A tryptophan on one helix of the target, an HNH endonuclease, is the most distinctive residue of this binding site. With nearby phenylalanines it forms an aromatic patch, and the site continues across a more polar helical surface and along a short strand. The binder is a 77-residue minibinder. None of its variants has been made or tested, so all structures and binding effects are predictions.

Target sequence: MARRHSKQDPYGDSHGEEEAPAPPPSCWLCGRATGKTIIWHHPVPKSRGGRDVVPMHAICQQTLTLNFTNSELQRHGMDVESLLANPNVRKFVDWVANKDPDFTATLARKKR

Starting binder sequence: NEKKLKKALKAFLKSPEGKREFRRLKRKIKRFLRRLAAANAGGEYEETEEYMRSQEEMANFMAIVQLENILAAKMAQ

Structure prediction before any mutation:
Amino acid sequence: MARRHSKQDPYGDSHGEEEAPAPPPSCWLCGRATGKTIIWHHPVPKSRGGRDVVPMHAICQQTLTLNFTNSELQRHGMDVESLLANPNVRKFVDWVANKDPDFTATLARKKR
Amino acid sequence: NEKKLKKALKAFLKSPEGKREFRRLKRKIKRFLRRLAAANAGGEYEETEEYMRSQEEMANFMAIVQLENILAAKMAQ
């Protein structure tokens, strides 16, 4: 039987090897997938010696900045659960749960 | 409790004082969010209609949360 190689397309069998590309990282705060814009947030501010980065939505980072000072963020560190204990942050995460991953992240740099 | 708080919030937002405070808080929040977005964009940037609409939604939400906190504090006195 002639293989339908050229008929099946040189890209081969579509079952096992055409898995979707690796999913984008999940936002550290809200758990939703990130989209086109990913903020690499320092949970401990750089000004306080923080070296770790986590992926976040821009809007989620803005929420932390609105609810915490740098000193408070430093004290929470990498403990995202302690951040979520804040009632305003928890309300935000519930509110954003069904928003598009790029909600409020469309601010773009102008061309030259 | 939360039902009583939400009822008080609805009534406050119908009052002239509530509307003024809501508008004031939204302006403050939008100004802050714009500064953060500009810093993240670096250099010159564009405020698209989609961005402006989304910023308005977030500012509405956050202003409501702040007013709710204010009312909860008053009701605790």

The binder's helix 3 covers that tryptophan, target W95. Its helix 2 lies against target Q62, T65 and L66, and its strand pairs with the target around A108. Changes are always in the binder, and each variant is built from and compared with the reference, the best design so far.

## Variant 1: E46V

Give a verdict on E46V: is predicted binding tighter, looser or the same?

Result: About the same. On the binder's strand, both glutamate and valine make a backbone hydrogen bond with target A108 and rest against target K110. Backbone pairing needs no particular charge, which may explain the tolerance. The reference keeps E46.

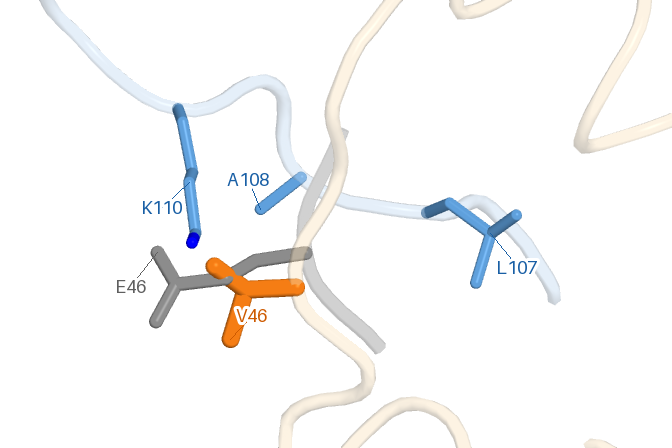
E46V is shown with the old side chain in gray, the new one in orange and target L107, A108 and K110 in blue. Dashes in these pictures mark polar contacts in a single prediction; some don't hold up in repeat predictions, and the text doesn't count them.

## Variant 2: L33R

Compared with the reference, does L33R improve predicted binding?

Result: No, it declines. The leucine on helix 2 lies against target Q62. Arginine keeps that contact and adds a hydrogen bond to it, while binder E46 gains contact with target A108. Fitting a long, charged side chain between the helices may cost more than the bond returns.

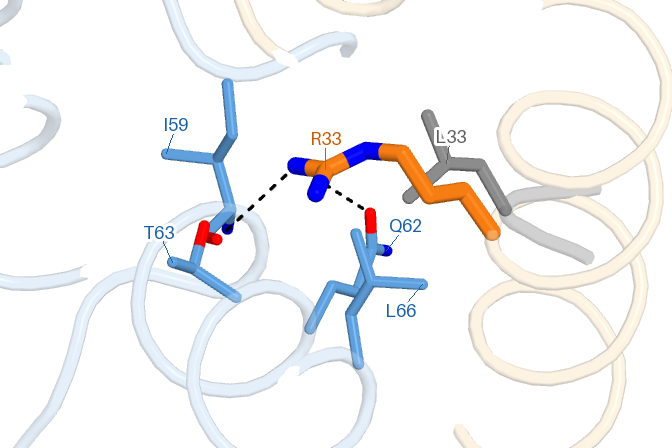
L33R is shown with target I59, Q62, T63 and L66.

## Variant 3: N40L

How does N40L alter the way the binder recognises the target?

Result: Predicted recognition worsens. The asparagine on helix 2 only grazes target I39 and Q61, and the leucine variant cannot be placed reliably on the target. Such light initial contacts do not explain the loss.

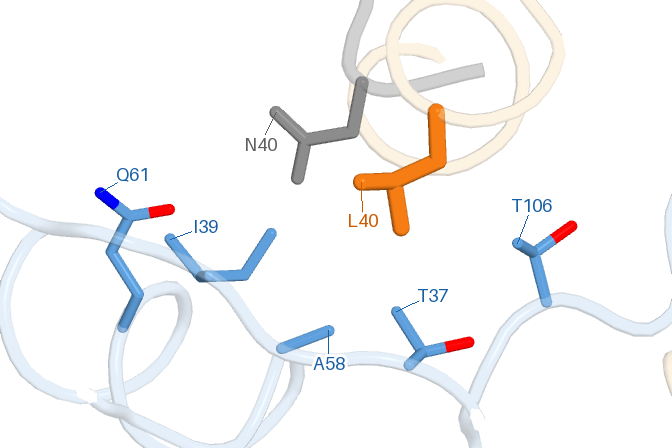
N40L appears with target T37, I39, A58, Q61 and T106.

## Variant 4: Y45D and E50N

Is binding expected to be tighter, looser or the same with Y45D and E50N?

Result: Far looser. In the reference, Y45 on the binder's strand leans on target L107, while E50 on helix 3 has no lasting partner. The variant has no dependable bound structure. Replacing an aromatic ring with a charge beside leucine is the likelier cause, though neither change is tried alone.

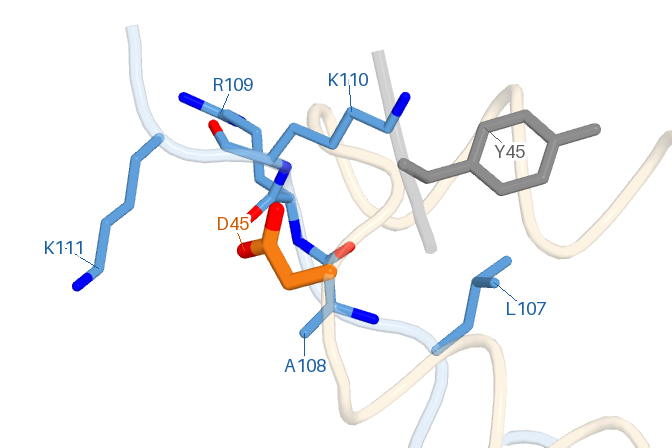
Y45D is overlaid on the earlier design's pose, with target L107, A108, R109, K110 and K111.

## Variant 5: E57I

Does the E57I version have better predicted binding than the reference?

Result: No, it declines sharply. The glutamate on helix 3 lies against target W95 and F103 and forms a salt bridge with target K99. With isoleucine, the binder's placement becomes uncertain. A branched, nonpolar side chain may suit this edge of the aromatic patch less than a flexible one with a polar tip.

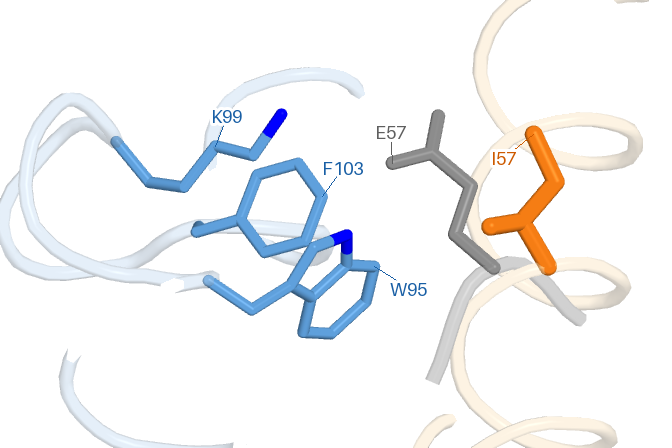
E57I is drawn with target W95, K99 and F103.

## Variant 6: E44N and F61D

What do E44N and F61D do to recognition of the target?

Result: Predicted recognition worsens greatly. Binder E44, in a loop, touches target K110 and bonds with it backbone to backbone. F61 on helix 3 nestles against target K91, F92 and W95. No convincing complex emerges for the variant. Putting a charge against the aromatic patch probably does most of the damage, but the changes are not separated.

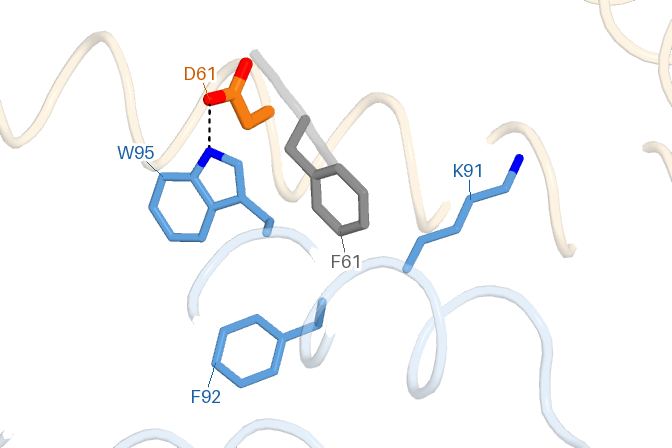
F61D is shown with target K91, F92 and W95.

## Variant 7: L33G

Give a verdict on L33G: tighter, looser or the same in prediction?

Result: Far tighter. Leucine presses on target Q62, whereas glycine hardly reaches it. However, binder I29 gains a backbone hydrogen bond to target Q62 and contact with target L66, and binder L36 now meets target Q61. Removing the side chain seems to let helix 2 settle closer. This variant becomes the reference.

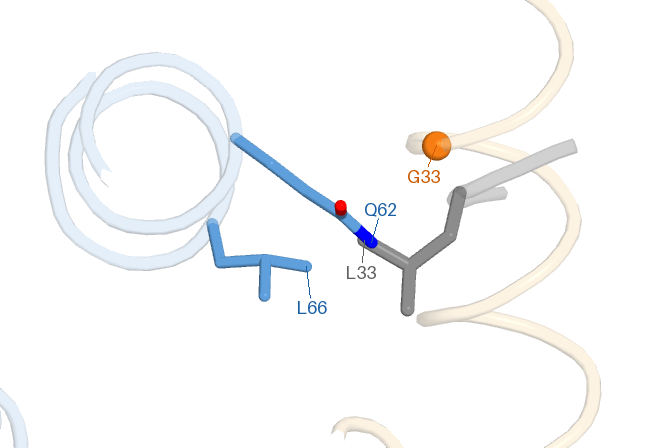
L33G appears with target Q62 and L66.

## Variant 8: G33L and Q55L

Do G33L and Q55L together improve predicted binding over the reference?

Result: No, it declines. Leucine at binder position 33 again presses on target Q62, and the contacts just gained by binder I29 and L36 disappear. On helix 3, Q55L also removes a hydrogen bond to target Q62. The reversal suggests that bulk at position 33 holds the helices apart.

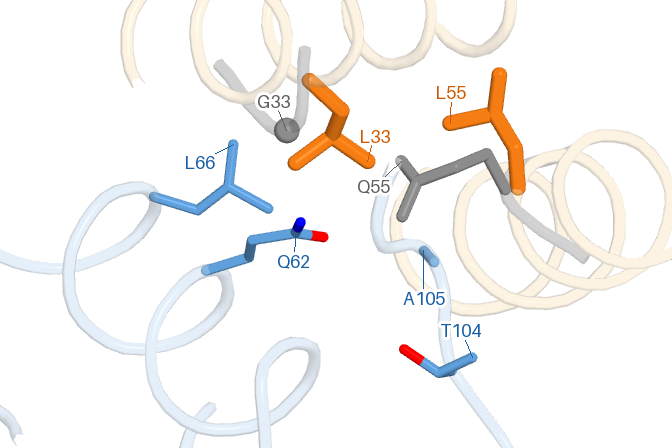
Q55L and G33L are drawn with target Q62, L66, T104 and A105.

## Variant 9: E47Y and M58Y

How do E47Y and M58Y alter recognition?

Result: Predicted recognition improves. Position 47 on the binder's strand touches target L107 with either side chain. On helix 3, Y58 keeps methionine's contacts with target I59, Q62 and W95, adds target F92 and hydrogen bonds to target T63. A ring with a hydroxyl seems well matched to this partly aromatic, partly polar surface, although the gain belongs to the pair. Both changes enter the reference.

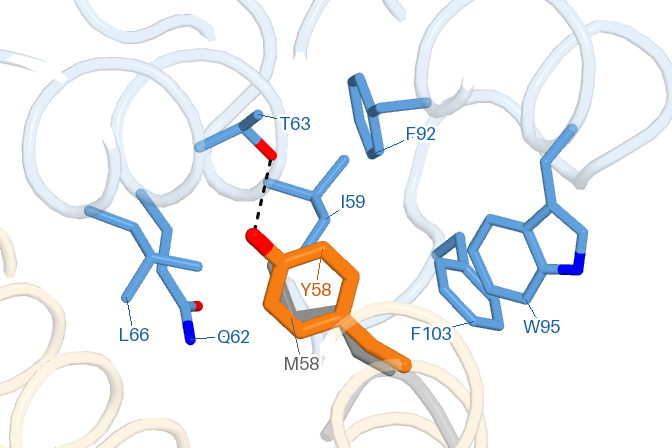
M58Y is shown among target I59, Q62, T63, L66, F92, W95 and F103.

## Variant 10: Q55L

With Q55L alone, is modelled binding tighter, looser or the same?

Result: About the same. Binder Q55 hydrogen bonds to target Q62 and rests on target T104, while leucine only brushes them. The bond appears dispensable, which points to G33L as the problem in variant 8, though the background differs. The reference keeps Q55.

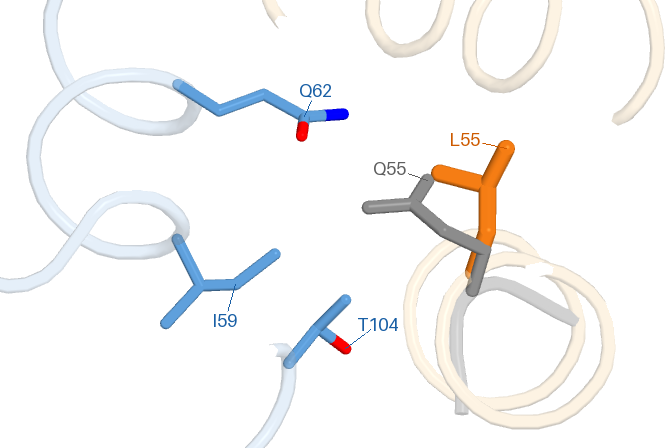
Q55L appears with target I59, Q62 and T104.

## Variant 11: G33F and T48D

Against the reference, is predicted binding better with G33F and T48D?

Result: No, it declines. Phenylalanine fills glycine's space against target Q62 and L66, while binder L36 loses target Q62 and binder N40 loses target I39. In the binder's loop, T48 hydrogen bonds to the backbone of target T106 and touches target T106, L107 and A108, but aspartate holds none of these. New contacts from binder E50 to target A105 and binder N69 to target K91 do not compensate. Either change could be responsible.

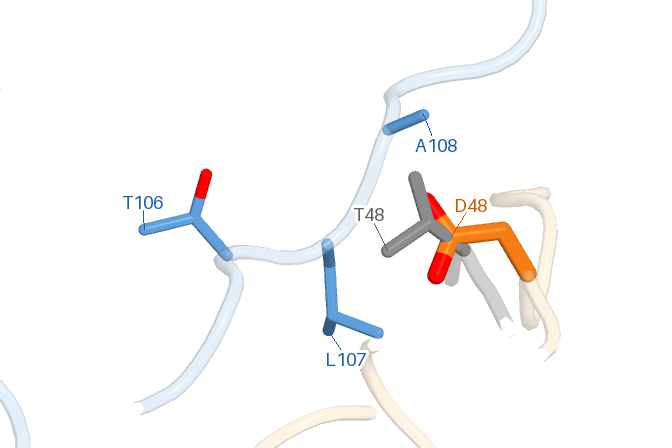
T48D is drawn with target T106, L107 and A108.

## Variant 12: L36M and N40Y

How does recognition respond to L36M and N40Y?

Result: Predicted recognition is essentially unchanged. On helix 2, methionine keeps leucine's contacts with target Q61 and Q62 and adds T65. Tyrosine retains target I39 and trades asparagine's hydrogen bond to target Q61 for contact with target T37, A58 and L107. Wider packing may balance the lost bond. Neither change is kept.

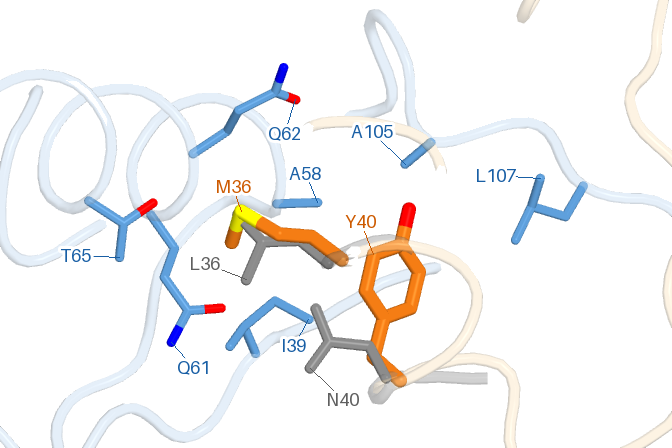
N40Y and L36M are shown with target I39, A58, Q61, Q62, T65, A105 and L107.

## Variant 13: E57R

Give a verdict on E57R: is computed binding tighter, looser or the same?

Result: About the same. Arginine stays against target F103 but gives up glutamate's contact with target W95 and salt bridge to target K99. Losing that bridge is therefore unlikely to explain E57I by itself; a long side chain with a polar end may matter more. The reference keeps E57.

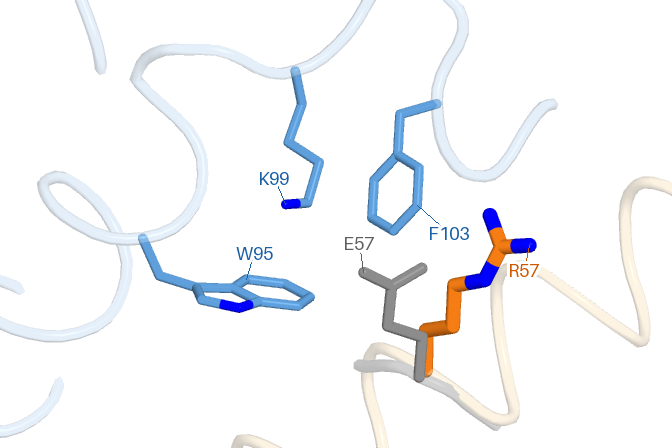
E57R appears with target W95, K99 and F103.

## Variant 14: F32L

Does F32L improve on the reference's predicted binding?

Result: Yes, it improves. In the reference, this phenylalanine on helix 2 touches only target L66, whereas leucine meets target Q62, T65 and L66. The smaller hydrophobic side chain probably fits better between the helices. F32L joins the reference.

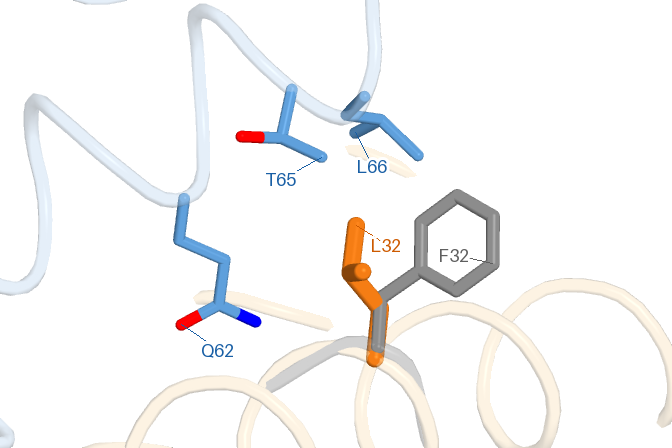
F32L is drawn with target Q62, T65 and L66.

## Variant 15: G43E

How does G43E affect recognition of the target?

Result: Predicted recognition stays about level. The glycine in the binder's loop has no stable partner, while glutamate lies against target R109 and forms a salt bridge. Competition from water may leave that pairing little net value. The change is not kept.

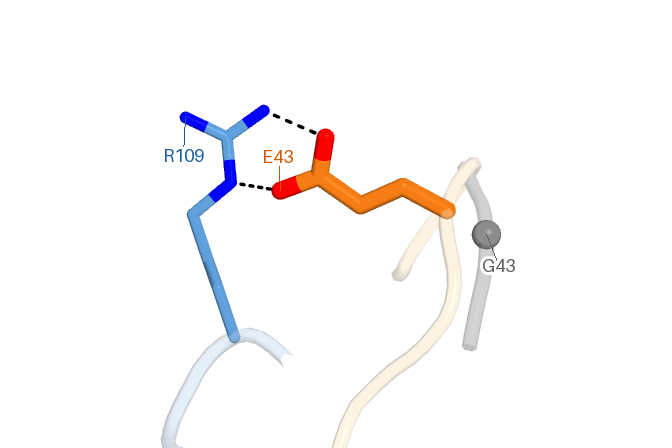
G43E is shown with target R109.

## Variant 16: N69T

Is N69T predicted to bind more tightly, more loosely or the same?

Result: About the same. On helix 3, threonine preserves asparagine's hydrogen bond to target N88, which may be all this position needs. Elsewhere, binder Q66 gains target L66, binder L32 loses target Q62, and target T104 loses a backbone hydrogen bond from binder S54 and contact with binder Q55. The reference keeps N69.

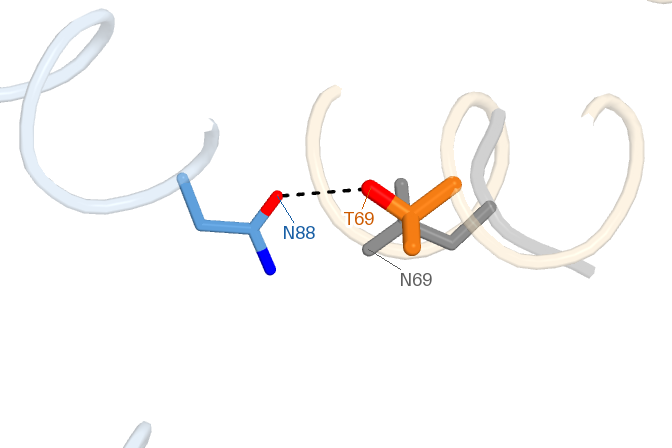
N69T appears with target N88.

## Variant 17: L36Q and N40E

Compared with the reference, do L36Q and N40E improve predicted binding?

Result: No, it declines. Glutamine keeps leucine's contact with target Q62 but swaps target Q61 and T65 for a hydrogen bond to the backbone of target A58. Glutamate still touches target I39 but lacks asparagine's bond to target Q61. Binder T48 lets go of target T106 and L107, although binder A37 gains target L107 and binder S54 bonds to the backbone of target A105. The more polar helix face may seat less well, but neither change can be singled out.

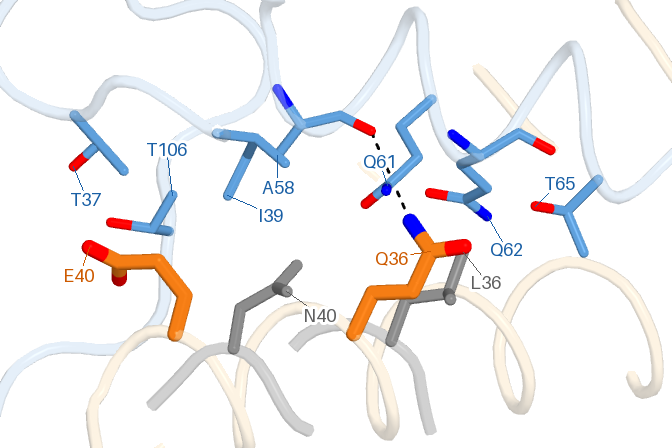
L36Q and N40E are drawn with target T37, I39, A58, Q61, Q62, T65 and T106.

## Variant 18: M62E

What does M62E do to recognition?

Result: Predicted recognition is much the same. The methionine on helix 3 touches target L66 and F92. Glutamate keeps only L66, while binder Y58 gains a hydrogen bond to the backbone of target T63, possibly offsetting the loss. The reference keeps M62.

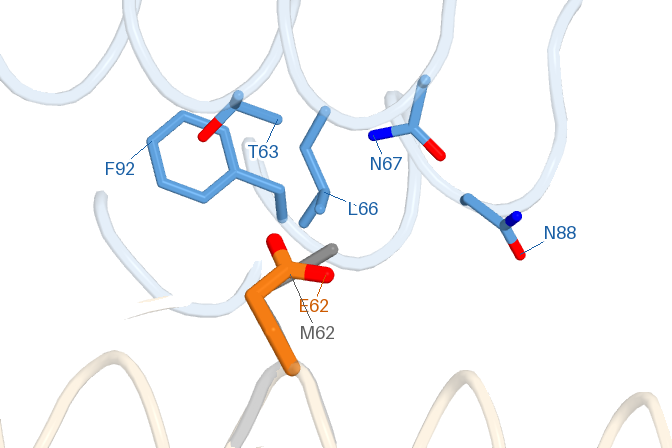
M62E is shown with target T63, L66, N67, N88 and F92.

## Variant 19: Q55N

Give a verdict on Q55N: is predicted binding tighter, looser or the same?

Result: Looser. The shorter asparagine loses glutamine's hydrogen bond to target Q62 and only skims target Q62 and T104. Leucine does likewise without penalty in variant 10, so the contacts do not explain the difference. Asparagine's lower tendency to form helices may contribute. Binder Q55 stays.

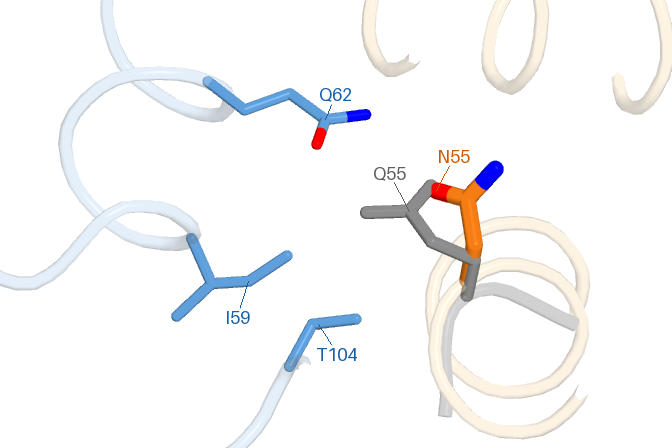
Q55N appears with target I59, Q62 and T104.

## What the target wants from a binder

The best design is variant 14, which carries F32L, L33G, E47Y and M58Y and is predicted to bind far better than the start.

Its sequence: NEKKLKKALKAFLKSPEGKREFRRLKRKIKRLGRRLAAANAGGEYEYTEEYMRSQEEYANFMAIVQLENILAAKMAQ

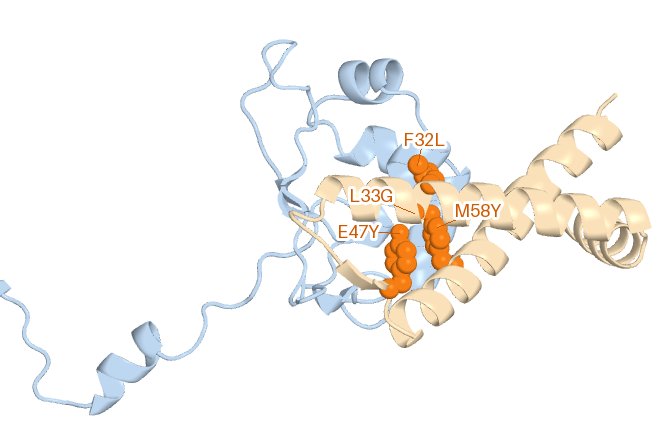
The final complex shows the target in pale blue and the binder in pale orange, with side chains that differ from the start as orange spheres.

Against the target helix bearing Q62 and L66, the predictions favor a low, close-fitting binder surface: glycine at 33, leucine at 32 and probably a hydrophobic side chain at 36. At the aromatic patch around target W95, they favor tyrosine at binder position 58 and phenylalanine at 61. Along the target strand, the favored design pairs backbones and sets Y45, Y47 and T48 against target L107. The evidence for binder positions 36, 45, 47, 48, 58 and 61 comes only from paired changes.

The predictions also favor a long, polar-tipped side chain of either charge at binder position 57, and a good helix former such as glutamine or leucine at 55. Binder positions 43, 46, 62 and 69 tolerate the replacements tried. The changes to avoid, on these predictions, are bulk at 33, leucine at 40, asparagine at 55, isoleucine at 57 and probably aspartate at 45, 48 or 61. Overall, they favor a close fit of shapes over simply adding a hydrogen bond or salt bridge.